# Shaping a minibinder against an HRDC domain-containing protein

The target was an HRDC domain-containing protein from Verrucomicrobiota, possibly a single domain of it.

Target sequence: MPFAFFSIPAAARPEVAAELNAFLRSHRVLRVTQQWHENEGAWAFSVEYVDGVAGTGTPGSDKVDYKETLPPEQFALFARLRTLRKTISEREGTPVFAVFSNAQLAEIVQRGCQTLADLRSIPGVGESRVAKYGVEVLAALQEGGRPA

Starting binder, 64 residues: SVSLSDLLDDEERESFIEFVRREIARNGRFTRASARRIGRLYADANDDPEAAARLYRLLLAMAR

The site combined a nonpolar patch (target Pro95, Val96, Phe97 and Ala98) with a basic pair (target Arg82 and Arg85). Binder helices 1 and 2 initially covered the patch, while binder Asp9 and Glu11 formed salt bridges at the basic pair.

All structures and binding effects here were model predictions, with nothing measured. Each step mutated the parent sequence, meaning the best design so far. Residues belong to the binder unless marked as the target's.

## 1. Ser1 to Leu, Ser3 to Ile, Arg22 to Leu

This variant ranked level with the parent sequence and was not kept. In a different pose, the previously free N-terminal positions reached a target strand: Leu1 rested on target Thr33 and Ile3 grazed target Val32. Position 22, in helix 1, lost its faint contacts. The added nonpolar contact brought no net benefit.

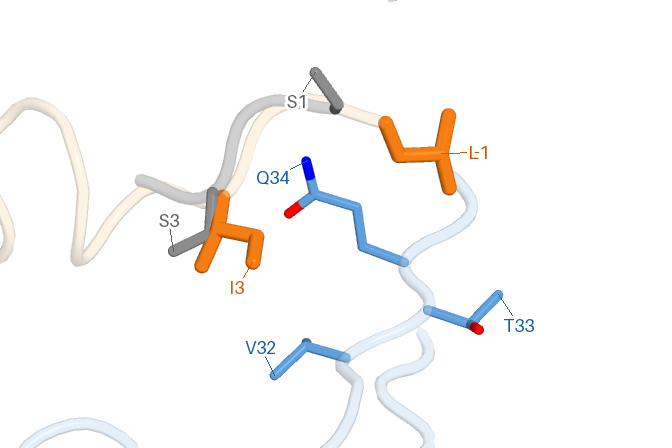
Ser1 to Leu and Ser3 to Ile, with old side chains gray, new ones orange, and target Val32, Thr33 and Gln34 blue. Here and below, any dashes link polar atoms that lie close in one sampled model; the discussion ignores those that don't recur across predictions.

## 2. Phe16 to Leu, Phe19 to Tyr, Asn46 to Ile

The trio ranked better and was carried forward. As the pose shifted, Leu16 in helix 1 still met target Phe97, suggesting that an aromatic ring was unnecessary there. Tyr19 kept target Pro95 and exchanged target Thr94 for Gly93, while loop residue Ile46 had no steady partner. No single mutation could be credited.

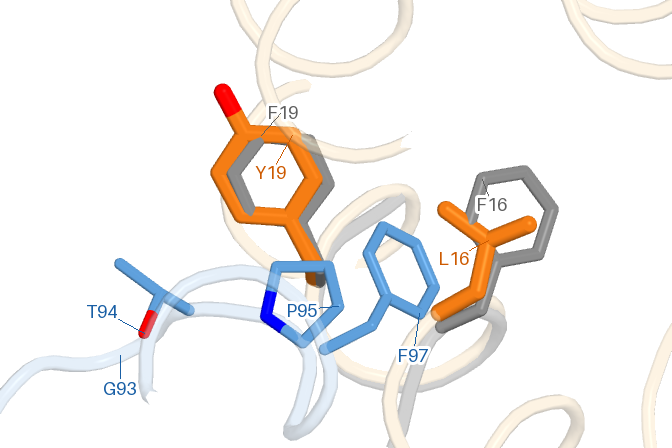
Phe16 to Leu and Phe19 to Tyr, beside target Gly93, Pro95 and Phe97.

## 3. Asp9 to Asn, Glu11 to Pro

The pair underperformed badly in silico and was dropped. Loop residue Asp9 had paired with target Arg82, and Glu11 in helix 1 with target Arg82 and Arg85. The variant could not be placed reliably, probably because both negative charges were gone.

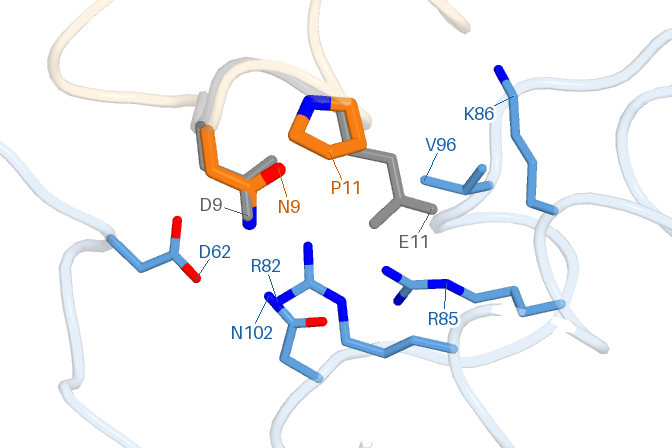
Asp9 to Asn and Glu11 to Pro, near target Arg82, Arg85 and Asn102.

## 4. Glu11 to Arg, Ile38 to Lys, Glu50 to Lys

By the model, binding became far less likely, so the parent sequence stayed. No dependable pose emerged. Arg11 plausibly repelled the target arginines, and Lys38 put a charge where helix 2 had covered target Pro95 and Phe97. Glu50, in helix 3, had made no steady contact.

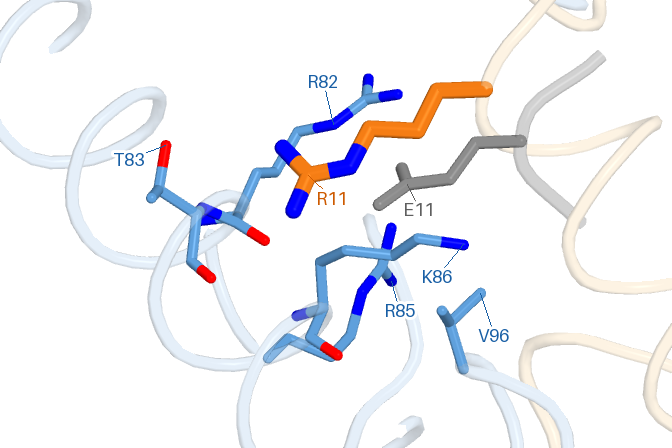
Glu11 to Arg, near target Arg82, Arg85 and Lys86.

## 5. Ser15 to Ile, Tyr19 to Met, Leu55 to Tyr

This set ranked far worse and was discarded, its pose uncertain. In helix 1, Ile15 lacked the hydroxyl that had bonded to the backbone of target Val96, and Met19 lacked the ring that had covered target Pro95. Either loss could have mattered, as could extra bulk at position 55 in helix 3, near target Phe97.

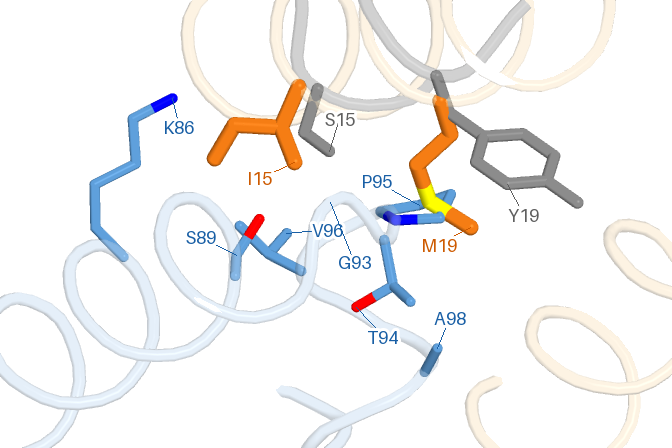
Ser15 to Ile and Tyr19 to Met, by target Gly93, Pro95 and Val96.

## 6. Leu41 to Phe, Pro49 to Leu

These mutations were predicted to destabilize the complex and were rejected. Phe41 in helix 2 kept target Ala98 and added target Phe97, but the pose shifted and Ile38 left target Pro95. The larger ring may have displaced its neighbors, or replacing the noncontacting Pro49 may have disturbed helix 3.

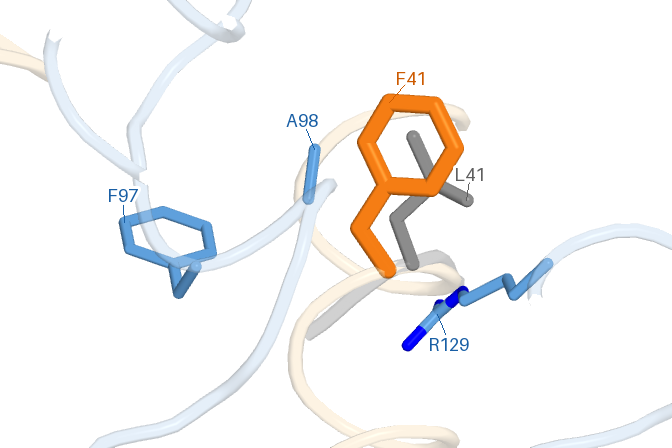
Leu41 to Phe, with target Phe97, Ala98 and Arg129.

## 7. Arg22 to Tyr, Asp47 to Glu

The variant ranked far below the parent sequence and was dropped without a trustworthy pose. Arg22 had only brushed target Gly93, and loop residue Asp47 had no steady partner, so the contacts did not explain the loss.

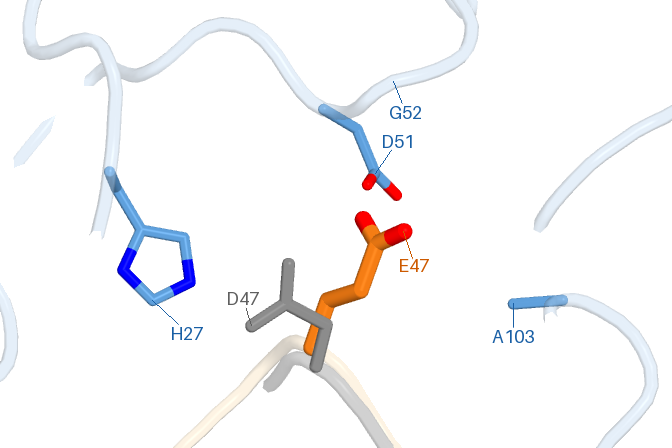
Asp47 to Glu, with target His27, Asp51 and Ala103.

## 8. Asp9 to Gln, Leu16 to Asp

Strong destabilization of the complex was predicted, and neither mutation was kept. The binder found no clear placement. Gln9 could not maintain the salt bridge to target Arg82, and Asp16 put a carboxylate where leucine had met target Phe97, probably a costly place to bury charge.

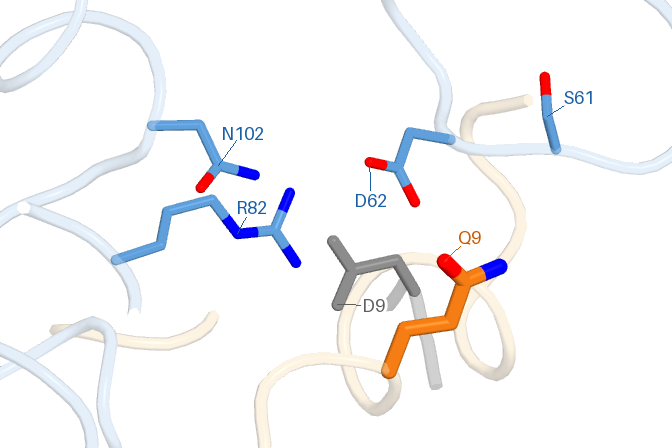
Asp9 to Gln, near target Asp62, Arg82 and Asn102.

## 9. Asp6 to Asn, Leu7 to Val, Asp47 to Asn

The ranking hardly moved, and the parent sequence stood. None of these loop residues had held the target steadily, and in the shifted pose Asn6 merely skimmed target Ser61. These two acids, lacking partners, appeared dispensable.

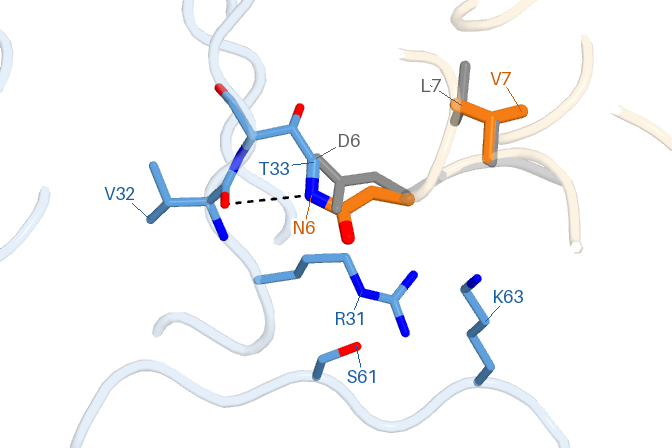
Asp6 to Asn and Leu7 to Val, near target Val32, Ser61 and Lys63.

## 10. Leu8 to Phe, Glu11 to Asp, Ala63 to Val

This design outperformed the parent sequence in silico and replaced it. The shorter Asp11 kept both salt bridges and added a hydrogen bond to target Asn102, whose backbone Glu12 now also bonded. Loop residue Phe8 stayed on target Phe97, and Val63 at the C-terminal end remained free. The richer polar network may have outweighed some packing lost as the pose shifted, though no mutation was tested alone.

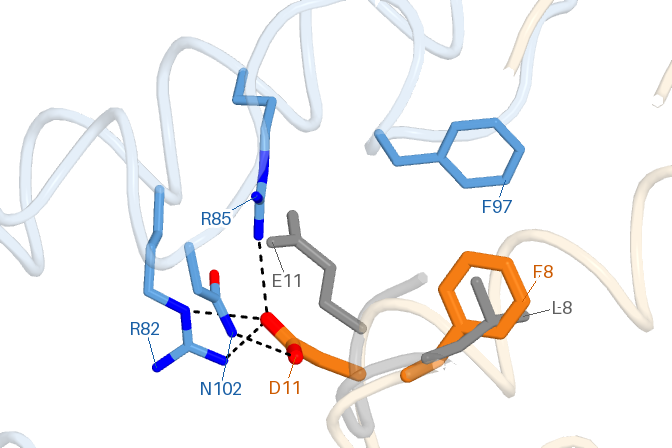
Leu8 to Phe and Glu11 to Asp, with target Arg82, Arg85, Phe97 and Asn102.

## 11. Asp11 to Glu, Tyr19 to His

The model judged this pair much less likely to bind, and it was set aside. Glu11 retained the salt bridges, but both it and Glu12 lacked the bonds to target Asn102. His19 stayed on target Thr94 and Pro95 and bonded to the backbone of target Gly93. Since glutamate had served earlier, the more polar histidine may have shared responsibility.

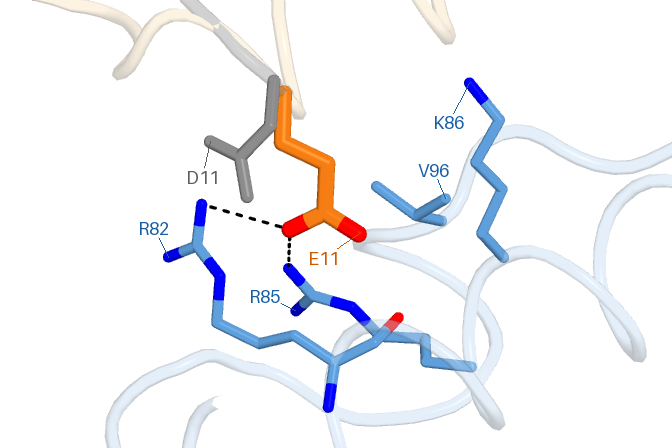
Asp11 to Glu, beside target Arg82, Arg85 and Val96.

## 12. Asp10 to Pro, Gly39 to Ala

Predicted to stabilize the complex, both mutations entered the parent sequence. Position 10 traded a salt bridge with target Lys63 for packing against target Ser61 and Asp62, and the N-terminal loop engaged target Arg31, Thr33 and Gln34. Proline suits a helix start, as here in helix 1, and the noncontacting Ala39 may have steadied helix 2.

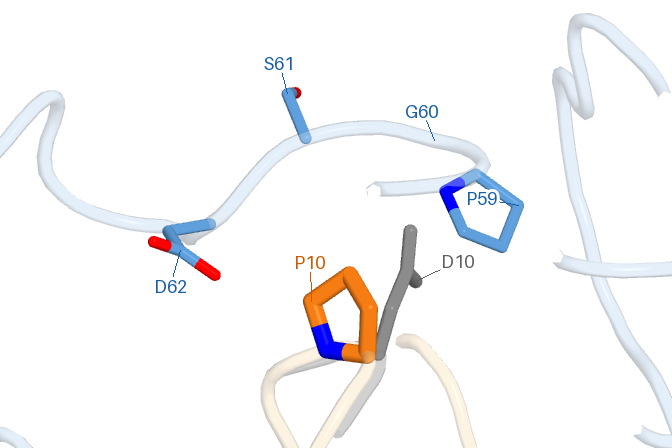
Asp10 to Pro, beside target Gly60, Ser61 and Asp62.

## 13. Leu7 to Glu, Ala25 to Leu, Ala45 to Tyr

The combination ranked far worse and was abandoned. Tyr45 in helix 2 gained packing against target Ala98, Val99 and Arg129 but lost its backbone bond to that arginine. Ser3 and Ser5 also lost contacts with the target strand, while positions 7 and 25 remained marginal. The bulky ring may have levered the binder out of position.

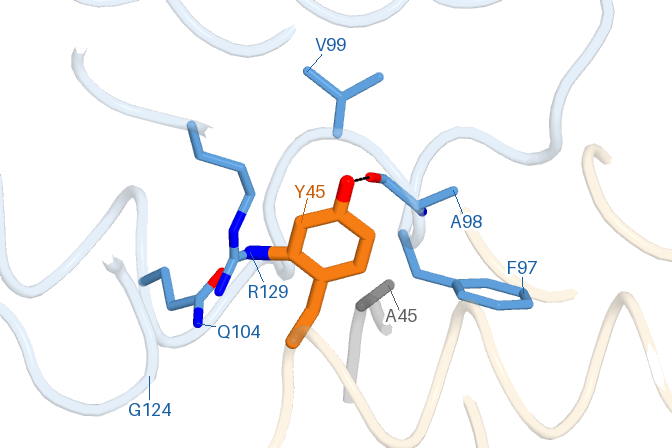
Ala45 to Tyr, among target Ala98, Val99, Gln104 and Arg129.

## 14. Val2 to Ala, Leu41 to Met, Tyr56 to Arg

The result was a near tie in silico, leaving the parent sequence unchanged. Flexible Met41 reached target Thr94 and Pro95 as well as Ala98, but positions 2 and 4 lost backbone bonds to target Gln34. Arg56 in helix 3 stayed off the interface. Gains and losses perhaps cancelled.

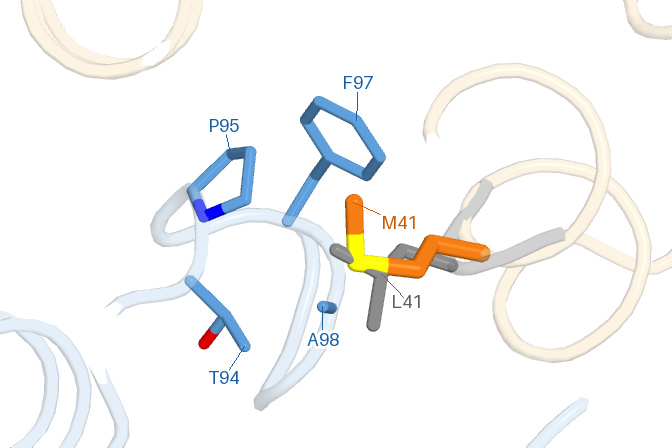
Leu41 to Met, with target Thr94, Pro95 and Ala98.

## 15. Val20 to Ile, Glu23 to Ile, Ala51 to Gly

By the model this variant was more likely to bind, and it became the parent sequence. None of the new residues, in helices 1 and 3, touched the target steadily, and position 20 even lost target Trp43. However, Ala45 and Ile46 now met target Phe97, suggesting an indirect effect through helix packing.

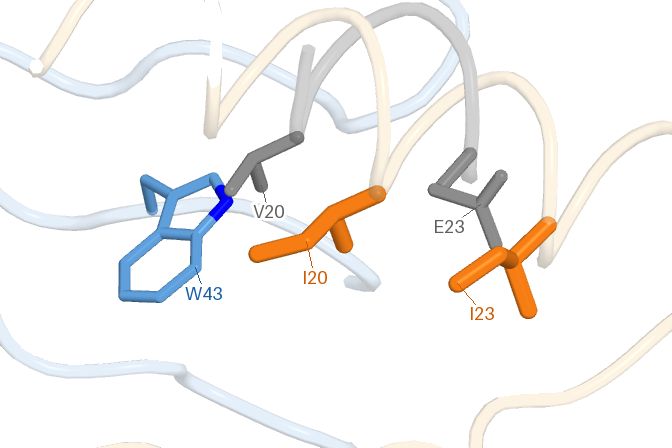
Val20 to Ile and Glu23 to Ile, with target Trp43.

## 16. Arg13 to Met, Leu16 to Asp, Tyr19 to Pro

These helix 1 mutations underperformed severely in silico and were rejected, with the pose unresolved. Arg13 had been free, but Asp16 again replaced a nonpolar partner of target Phe97 with charge. Pro19 removed the ring covering target Gly93 through Pro95 and probably distorted the helix.

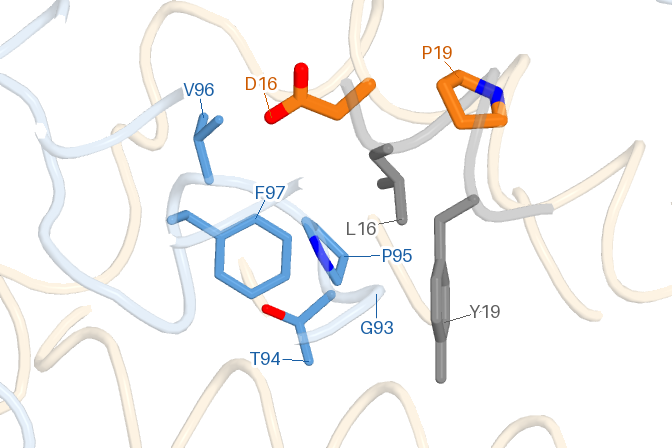
Leu16 to Asp and Tyr19 to Pro, along target Gly93 through Phe97.

## 17. Leu7 to Thr, Phe8 to Arg, Arg22 to Glu

A far worse ranking ruled this set out. Arg8 left target Phe97 and only grazed target Asp62, while Asp9 lost its bond to the backbone of target Lys63. Positions 7 and 22 gave up only faint contacts, making the lost aromatic packing a plausible but unproven cause.

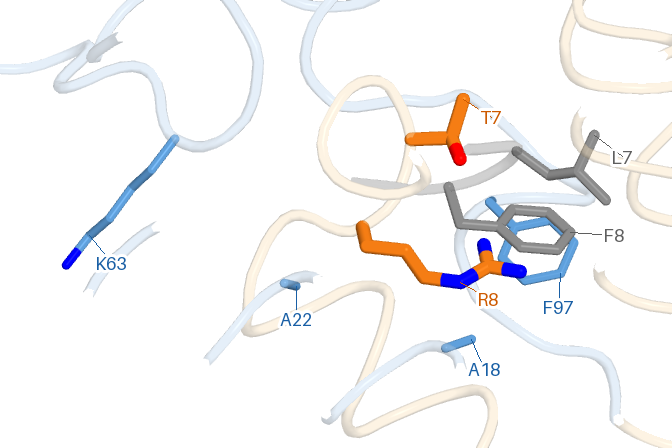
Leu7 to Thr and Phe8 to Arg, with target Lys63 and Phe97.

## 18. Leu4 to Pro, Leu16 to Val, Ile38 to Asn

The complex was predicted to be greatly destabilized, and the variant, which had no convincing pose, was dropped. Leu4 had rested on target Gln34, Leu16 on target Phe97, and Ile38 lightly on that same ring. Proline may have bent the loop, valine may have been too short, and asparagine may have loosened nonpolar packing.

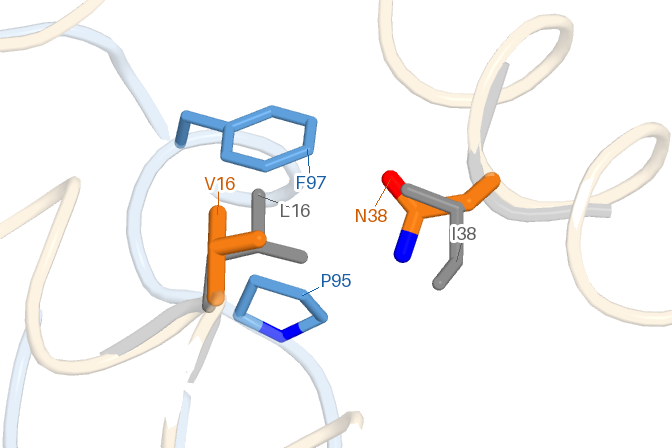
Leu16 to Val and Ile38 to Asn, near target Pro95 and Phe97.

## What the predictions favored

The best design came from step 15 and included the mutations of steps 2, 10 and 12. It ranked far better than the start, with a confidently predicted interface.

Final sequence: SVSLSDLFDPDERESLIEYIRRIIARNGRFTRASARRIARLYADAIDDPEGAARLYRLLLAMVR

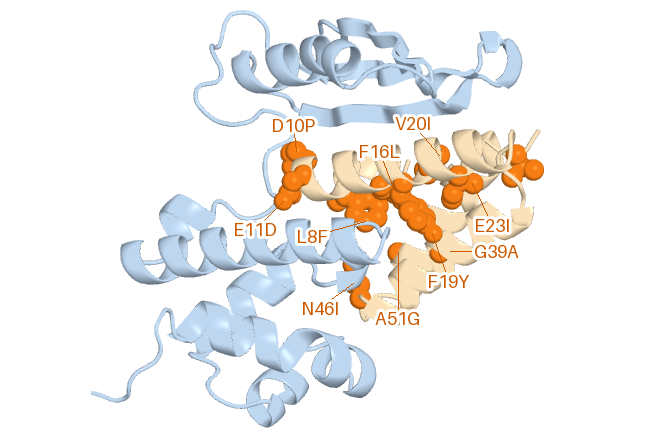
The final complex, with the target pale blue, the binder pale orange, and side chains that differ from the start as orange spheres.

The predictions favored surrounding target Phe97 with nonpolar or aromatic side chains: Phe8, Leu16, Tyr42, Ala45 and Ile46. Beside them, Tyr19 covered target Gly93 through Pro95, Leu41 met target Ala98, and the small hydroxyl side chain of Ser15 bonded to the backbone of target Val96. The target's Arg82 and Arg85 were best matched in designs with a short acid, Asp11, which joined Asp9 and Glu12 in bonding to target Asn102. Pro10 fitted against a target loop, and the N-terminal residues lay along a target strand.

Because mutations came in groups, the warnings remained inferences. The predictions argued against removing the acids at positions 9 and 11, placing charge at 8, 16 or 38, replacing Ser15 or Tyr19, inserting proline mid-helix, and crowding positions 41 or 45 with aromatic rings.